Nanobody variants against a DUF3253 domain-containing protein

The target is a DUF3253 domain-containing protein from Chloroflexota, or possibly one domain of it. Its site combines a helical surface, bearing both hydrophobic and acidic side chains, with an acidic C-terminal tail.

Target sequence: MPKPRKIRISDEAVFETILQLCAASWPDETVRPEDIAMTLYEPEWQALTKRIRLAVKQLAEAGHVQILRKGKPVSPDDFKGVYRVQLSDSFWHDTSDELITPAE

Starting nanobody: EVKLVESGGGLVQPGGSLRLSCAASGFSINIYTVGWYRQTPGKQRDLVADINGSGNAKYGDSVKGRFTISRDNTKNTVYLQMNSLKPEDTAVYYCAARRPILGDNAKWGQGTQVTVSS

Structure prediction before any mutation:
């Protein structure tokens, strides 16, 4: 069988996938990093694990998601092992005064 | 391919109503703030209304009480109900979607003409 072509995955695609999966399960369920990886690139998803952890850390530092271990929030500066991801409440509380600028 | 497609524009008499639709394809609107903007020749696009992913809506001052924005994530579509239309509402209406956490590169539709005239 022919090998699938390798696909370059942008950081934007990683962030988008994390947020979309978390939004689809919010508020009742959390998302595993493996599910994020398989959604992005199923054929070689294990190669994305470290990249996803970094993206999750960045989103958590920005207040968009929270990182959970055994159902409890943990610091994005010190999480190891098995974790899950969930949208934070602050993700939905964008500033009400900001307006979209037209694309140039 | 990512795109937004507006529909529902047309010619209507003053006091009439129209309902605009903005259908998204190639992405889910779940995490996006989606809004309607309008433009008359020679002017900048003005915010009409937007609605964030949790359903909170904001309106421009000139349309409050007359227009209602809503979203249906299962149909990947945002609506603008326009009541009590005035000639001043005549414009091209554009749909736009943005995410709060990435740059300001909004996704824009092509526009739909609304004309309010006797």
């Amino acid at each position: 069988m022919p090998k699938p072509r390798k696909i370059r995955i942008s950081d934007e695609a990683v962030f988008e996938t994390i947020l979309q999966l978390c939004a689809a399960s919010w508020p009742d369920e959390t998302v595993r990093p493996e599910d994020i990886a398989m959604t992005l690139y199923e054929p070689e998803w294990q190669a994305l694990t470290k990249r996803i952890r970094l993206a999750v850390k960045q989103l958590a530092e920005a207040g968009h998601v929270q990182i959970l271990r055994k159902g409890k929030p943990v610091s994005p500066d010190d999480f190891k092992g098995v974790y899950r991801v969930q949208l934070s409440d602050s993700f939905w509380h964008d500033t009400s005064d900001e307006l979209i600028t037209p694309a140039e | 391919e990512v795109k937004l497609v507006e529909s529902g524009g047309g010619l209507v008499q003053p006091g009439g109503s129209l309902r605009l639709s903005c259908a998204a394809s190639g992405f889910s609107i779940n995490i996006y703030t989606v809004g309607w903007y309008r433009q008359t020749p020679g002017k900048q696009r003005d915010l009409v209304a937007d609605i964030n992913g949790s359903g909170n809506a904001k309106y421009g001052d000139s349309v409050k009480g007359r227009f209602t924005i809503s979203r249906d994530n299962t149909k990947n579509t945002v609506y603008l109900q326009m009541n009590s239309l005035k000639p001043e509402d005549t414009a091209v209406y554009y749909c736009a979607a943005r995410r709060p956490i990435l740059g300001d590169n909004a996704k824009w539709g092509q526009g739909t003409q609304v004309t309010v005239s006797s």

All structures and binding outcomes here come from computation, not measurement. Each mutant is made from the baseline, the best design so far, and its mutations carry forward only if it becomes the new baseline. Mutations are always in the binder.

What does Ser28→Leu do in CDR1, where the serine's backbone hydrogen-bonds to target Gln20?

Prediction: Predicted binding is about the same, and the start remains the baseline. Leucine keeps the bond and rests against Gln20, while the pose shifts and binder Asn30 bonds to that glutamine's backbone. A contact made through the main chain probably depends little on the side chain.

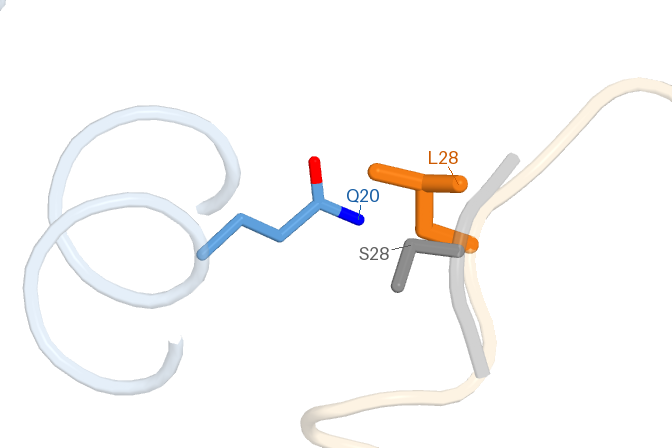
Ser28→Leu beside target Gln20, with the old side chain gray, the new one orange and target residues blue. These views use one predicted model apiece and draw its polar contacts as dashes; the discussion ignores those that don't recur across predictions.

How does Arg98→Lys + Leu102→Asn fare in CDR3, where the arginine forms a salt bridge with target Asp94 and the leucine has no lasting partner?

Prediction: The mutant is inferior by the score. It cannot be placed reliably on the target, so contacts offer no explanation, and neither mutation can be blamed alone.

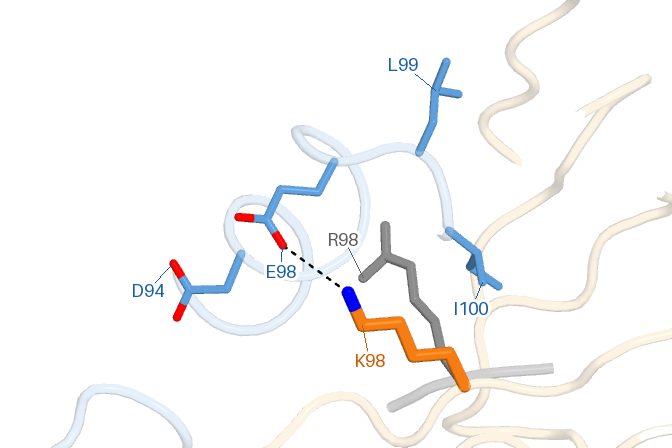
Arg98→Lys with target Asp94, Glu98, Leu99 and Ile100.

Binder Ser54 in CDR2 lies against target Trp92, and binder Arg99 in CDR3 pairs with target Glu12 and Glu16. What follows from Ser54→Gly + Arg99→Leu?

Prediction: Predicted binding is far stronger, and this becomes the baseline. Glycine only grazes Trp92, while leucine meets target Glu16 and Leu19. In the shifted pose, binder Ile101 leaves Leu19 and joins binder Leu102 on target Phe15, and binder Lys107 pairs with Glu12. Better hydrophobic packing may explain the gain, though the two mutations' shares are unknown.

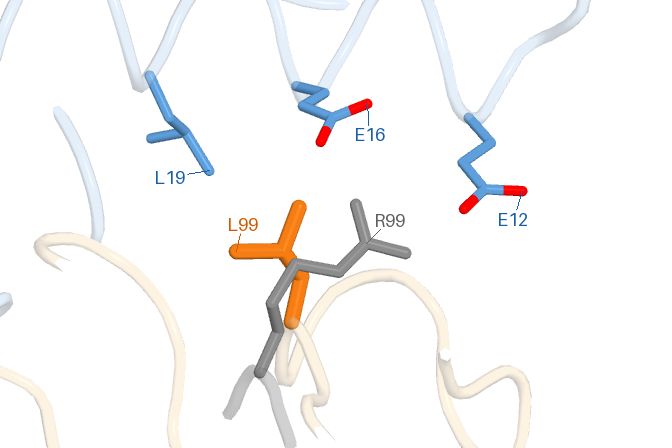
Arg99→Leu with target Glu12, Glu16 and Leu19.

With binder Gly54 just brushing target Trp92, what is the effect of Gly54→Glu?

Prediction: The predicted effect is negative. Glutamate does lie against Trp92, but the contact may not repay the cost of bringing a negative charge toward an acidic target.

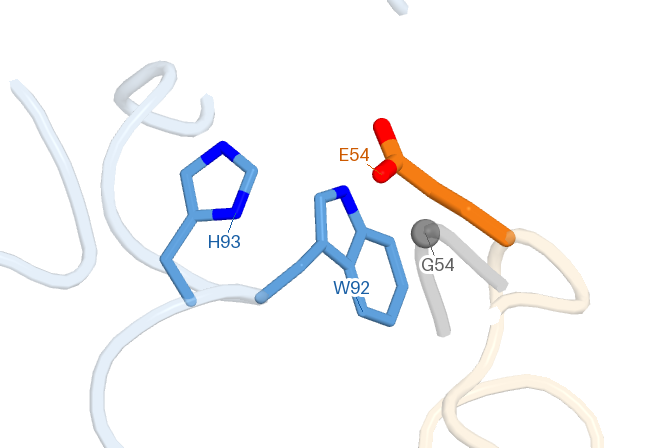
Gly54→Glu with target Trp92 and His93.

What about Asp50→Tyr in CDR2, where the aspartate hardly reaches target Ser96?

Prediction: The mutation is predicted to be harmless but brings no gain, so the baseline stands. Tyrosine skims target Asp97, and binder Thr33 gains contact with target Leu99. Position 50 seems peripheral with either side chain.

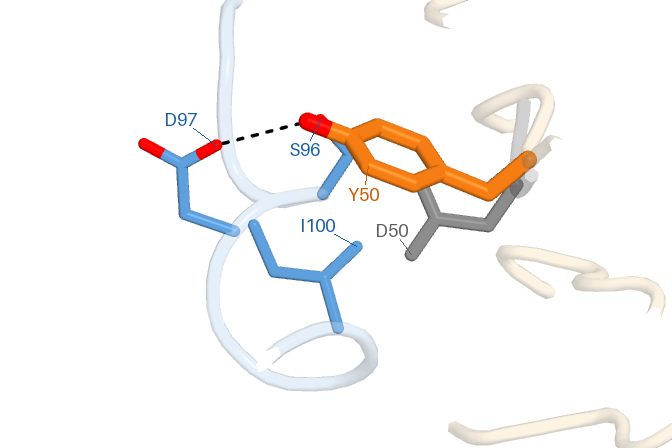
Asp50→Tyr with target Ser96, Asp97 and Ile100.

In CDR1, Ile31 nestles against target Leu19, Gln20 and Phe91, while Thr33 lightly touches target Thr95 and Ser96. How does Ile31→Asn + Thr33→Ile compare with the baseline?

Prediction: It is far inferior by the score, and no dependable pose emerges. Putting a polar group on a largely hydrophobic patch is a plausible cause, but the change at position 33 may also contribute.

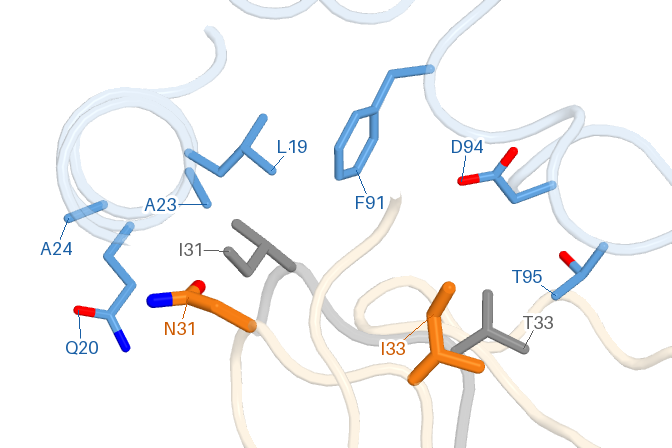
Ile31→Asn + Thr33→Ile with target residues including Leu19, Gln20, Phe91 and Thr95.

Binder Ile101 in CDR3 sits among target Phe15, Leu59 and His64. What does Ile101→Tyr do?

Prediction: Predicted binding is weaker. Tyrosine touches the same residues, so the contacts alone do not say why. Its larger ring and polar tip may fit this pocket less well.

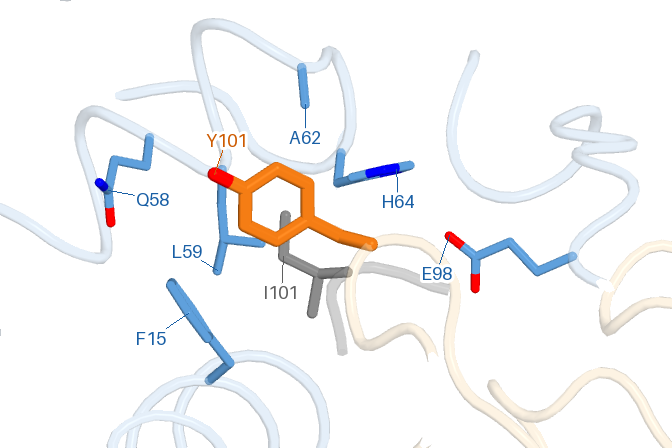
Ile101→Tyr with target residues including Phe15, Leu59 and His64.

Next door, binder Leu102 leans on target Glu12 and Phe15. How does Leu102→Phe turn out?

Prediction: This mutation is predicted to be harmful. Phenylalanine keeps both partners, but binder Leu99 loses target Glu16 and Leu19, suggesting that the ring disturbs the packing nearby.

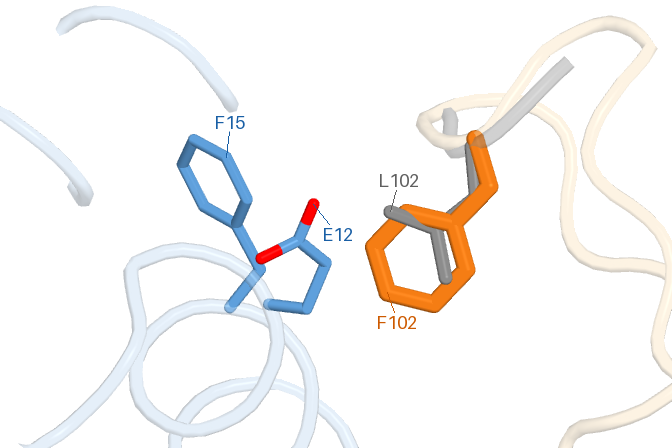
Leu102→Phe with target Glu12 and Phe15.

What happens with Asn52→Arg in CDR2, where the asparagine makes only faint contact along target Trp92 to Thr95?

Prediction: The mutant is superior by the score and becomes the baseline. Arginine hydrogen-bonds to the backbone of target Ser96. Binder Tyr37 and Lys58 gain contact with target Thr101 and Leu99 respectively, and binder Asp104 forms a main-chain bond with target Ala103. A long, positive side chain probably helps settle the acidic tail against the nanobody.

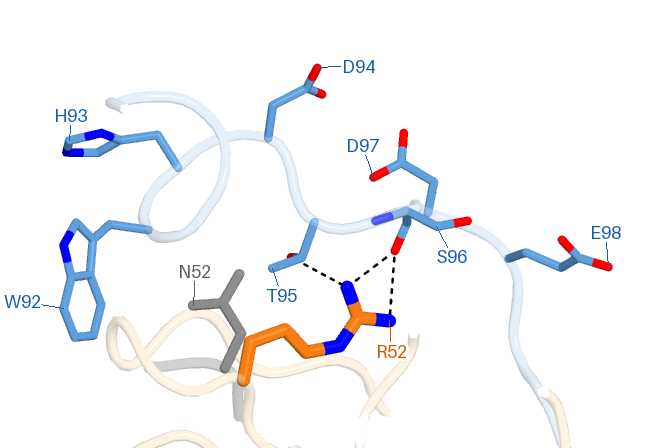
Asn52→Arg with the target stretch from Trp92 to Glu98.

Binder Gly53, also in CDR2, scarcely meets target Trp92. What comes of Gly53→Leu?

Prediction: The predicted effect is neutral, and glycine stays. Leucine rests on target Phe91 and Trp92, while target Glu16 gains a salt bridge to binder Lys107 and loses contact with binder Ile31. The gains and losses may offset each other.

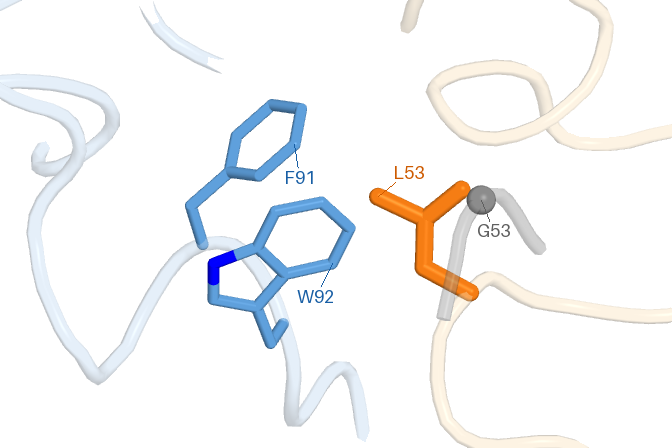
Gly53→Leu with target Phe91 and Trp92.

How does Ile101→Leu fare, exchanging the side chain against target Phe15, Leu59 and His64 for its isomer?

Prediction: By the score, leucine is inferior. It contacts target Gln58 and Ala62 instead, the pose shifts, and binder Tyr37 loses its hold on target Ile100 and Pro102. The pocket appears to select for shape as well as hydrophobicity.

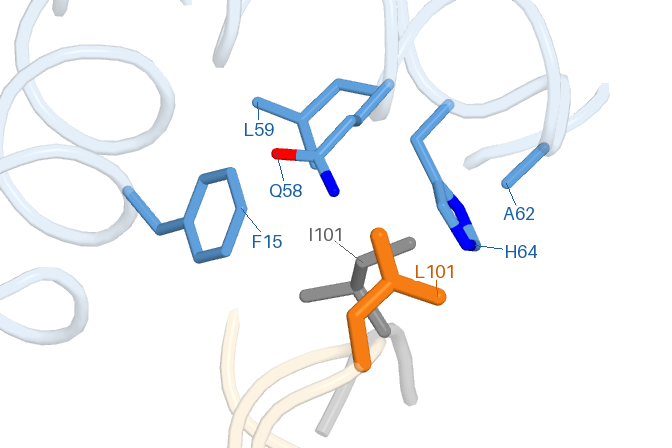
Ile101→Leu with target Phe15, Gln58, Leu59, Ala62 and His64.

Binder Ile101 occupies that same pocket, while Asp104 in CDR3 touches target Pro102 and shares a main-chain bond with target Ala103. What does Ile101→Gly + Asp104→Glu do?

Prediction: Predicted binding is much weaker. The pose changes, glycine bonds to the backbone of target Ile100, and glutamate finds no stable partner. Binder Arg52 and Arg98 gain salt bridges to target Asp97 without making up the loss. Vacating the pocket is a likely cost, although either mutation could contribute.

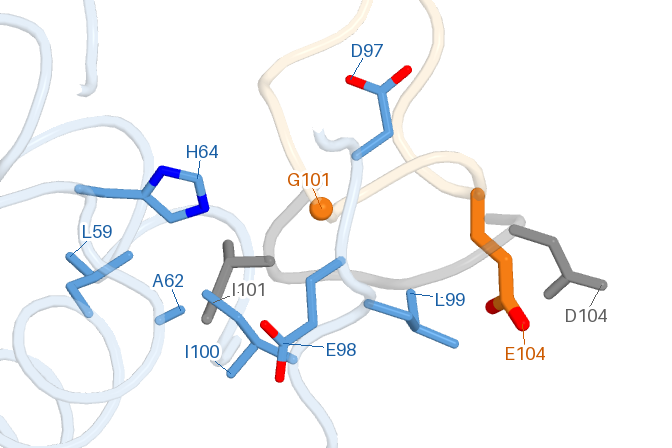
Ile101→Gly + Asp104→Glu with target residues including Leu59, His64, Asp97 and Ile100.

In the current baseline, binder Arg98 lies along target Ile100. What is the effect of Arg98→Lys alone?

Prediction: The swap is predicted to be harmful. Lysine makes no persistent contact, binder Tyr37 loses target Ile100 and Thr101, and binder Arg45 stops packing against target Glu104. Since the charge is unchanged, arginine's length and flat end may be what supports the tail.

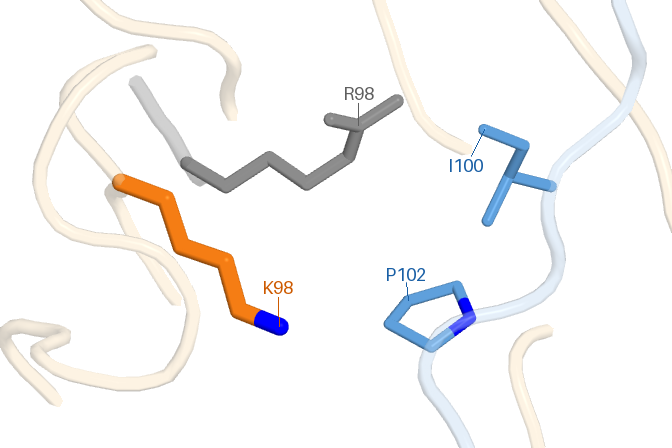
Arg98→Lys with target Ile100 and Pro102.

Binder Gly54 is in glancing contact with target Trp92, and binder Leu99 rests on target Glu16. What follows from Gly54→Arg + Leu99→Pro?

Prediction: The predicted effect is strongly negative. Arginine bonds to the backbone of target Phe91 and contacts that residue, Trp92 and Asp94. In the altered pose, proline leaves Glu16 and only brushes the target's own Leu99. Proline may distort CDR3, but its effect cannot be separated from the arginine's.

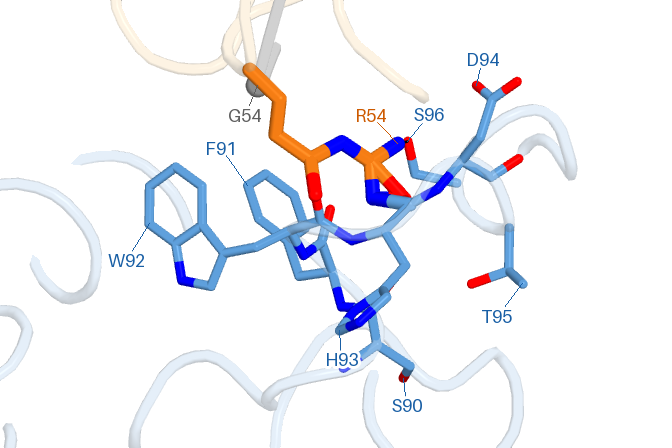
Gly54→Arg with target residues including Phe91, Trp92 and Asp94.

What about Lys107→Asn in CDR3, where the lysine forms a salt bridge with target Glu12?

Prediction: The mutant is far inferior by the score. Asparagine has no steady partner, and binder Ile31, Tyr37 and Arg45 also lose contacts. A short, neutral side chain cannot replace the charge pair, which probably steadies the wider interface.

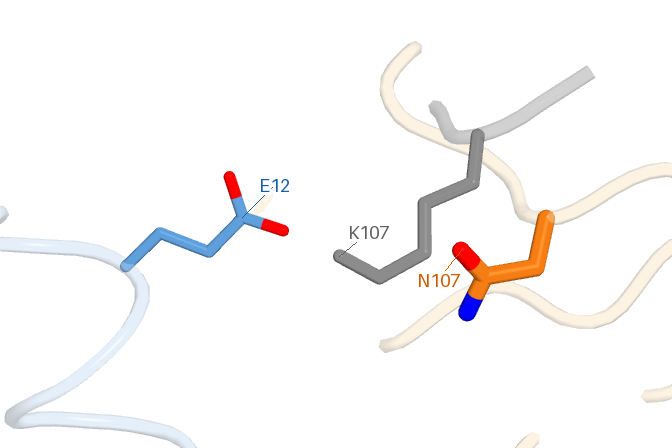
Lys107→Asn with target Glu12.

Binder Gly103 in CDR3 has no consistent contact with the target. How does Gly103→Arg turn out?

Prediction: The mutation is predicted to be helpful and joins the baseline. Arginine pairs with target Glu98 and lies against target Ile100. Binder Arg52 gains packing with target Asp94, and binder Leu99 with target Phe15, though binder Asp104 loses target Pro102. A charged tip on a long stem likely suits the tail's mix of acidic and hydrophobic residues.

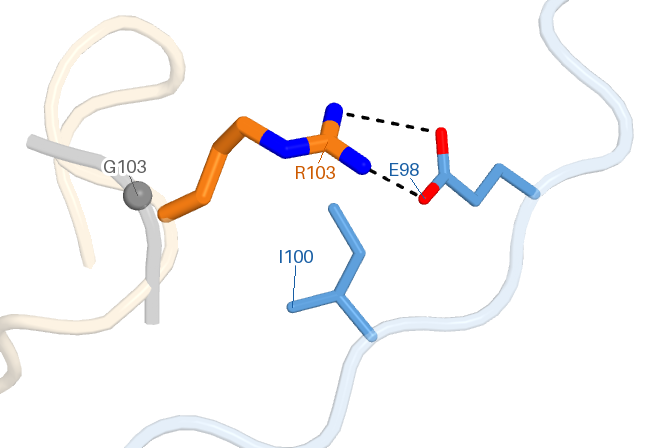
Gly103→Arg with target Glu98 and Ile100.

With binder Arg103 in place and Arg98 still against target Ile100, what does Arg98→Lys do?

Prediction: Predicted binding is again weaker. Lysine keeps the Ile100 contact this time, but binder Tyr37 loses target Pro102, and binder Arg45 loses its salt bridge with target Glu104. Touching Ile100 thus seems insufficient, and arginine may help position the rest of the tail.

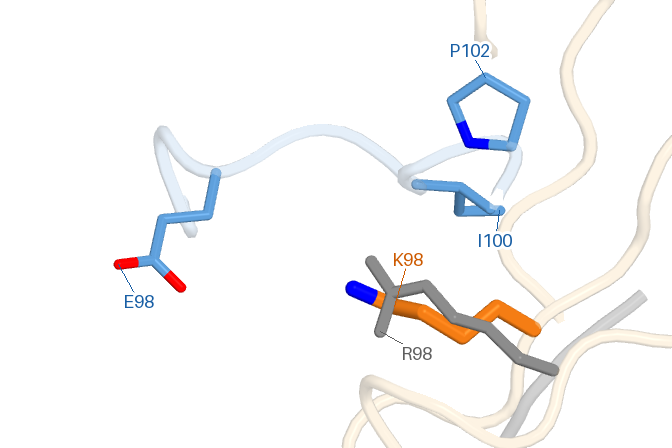
Arg98→Lys with target Glu98, Ile100 and Pro102.

What is the result of Ile101→Arg, at the position facing target Phe15, Leu59 and His64?

Prediction: The predicted effect is negative. The pose shifts as arginine pairs with target Asp94 and hydrogen-bonds to target Ala62, Ser96 and Glu98, while binder Tyr37 and Arg45 lose tail contacts. The new polar bonds apparently do not make up for isoleucine's fit in the pocket.

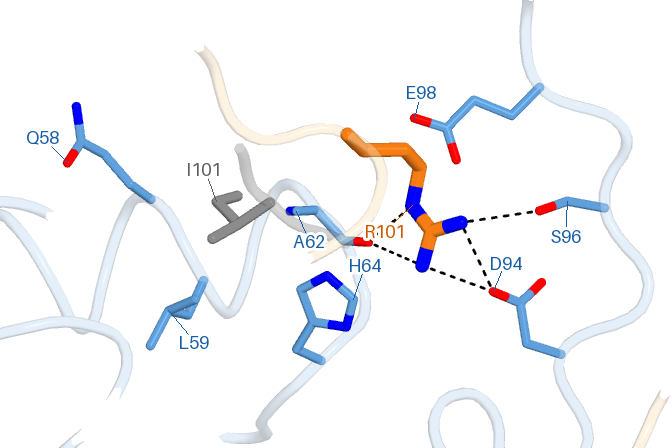
Ile101→Arg with target residues including Ala62, His64, Asp94, Ser96 and Glu98.

The best design overall carries Asn52→Arg + Ser54→Gly + Arg99→Leu + Gly103→Arg. It is far superior to the start by the score, and its interface is predicted with moderate confidence.

Final nanobody: EVKLVESGGGLVQPGGSLRLSCAASGFSINIYTVGWYRQTPGKQRDLVADIRGGGNAKYGDSVKGRFTISRDNTKNTVYLQMNSLKPEDTAVYYCAARLPILRDNAKWGQGTQVTVSS

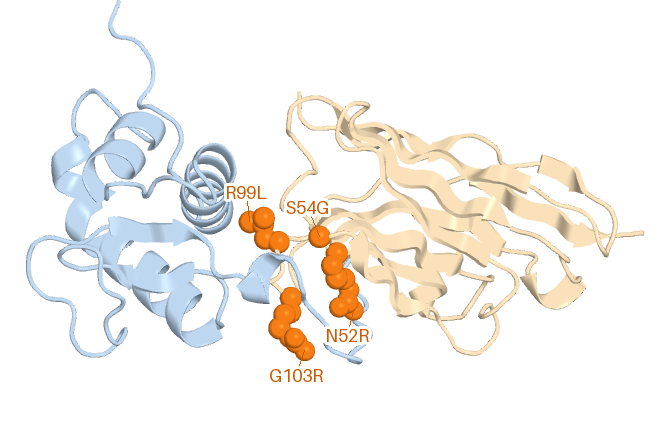
The whole final complex, with the target pale blue, the binder pale orange and side chains that differ from the start as orange spheres.

Against this target's helices, the predictions favor aliphatic side chains: binder Ile31 on target Leu19 and Phe91, and binder Leu99, Ile101 and Leu102 around target Phe15. Single mutants support Ile101 and Leu102 directly, whereas the evidence for Ile31 and Leu99 comes from paired mutations.

Around this core they favor long, positive side chains: binder Lys107 at target Glu12, Arg52 at target Asp94 and the tail backbone, Arg103 at target Glu98, and Arg98 along target Ile100. Framework Tyr37, Arg45, Leu47 and Trp108 cradle the tail in the model, while binder positions 28, 50 and 53 tolerate the larger residues tried without benefit.

The predictions disfavor aromatic rings at binder positions 101 and 102, arginine at 101, glutamate in place of Gly54, and loss of the charge at 107. Even the conservative swaps Ile101→Leu and Arg98→Lys weaken predicted binding, so shape appears to matter here alongside charge and hydrophobicity.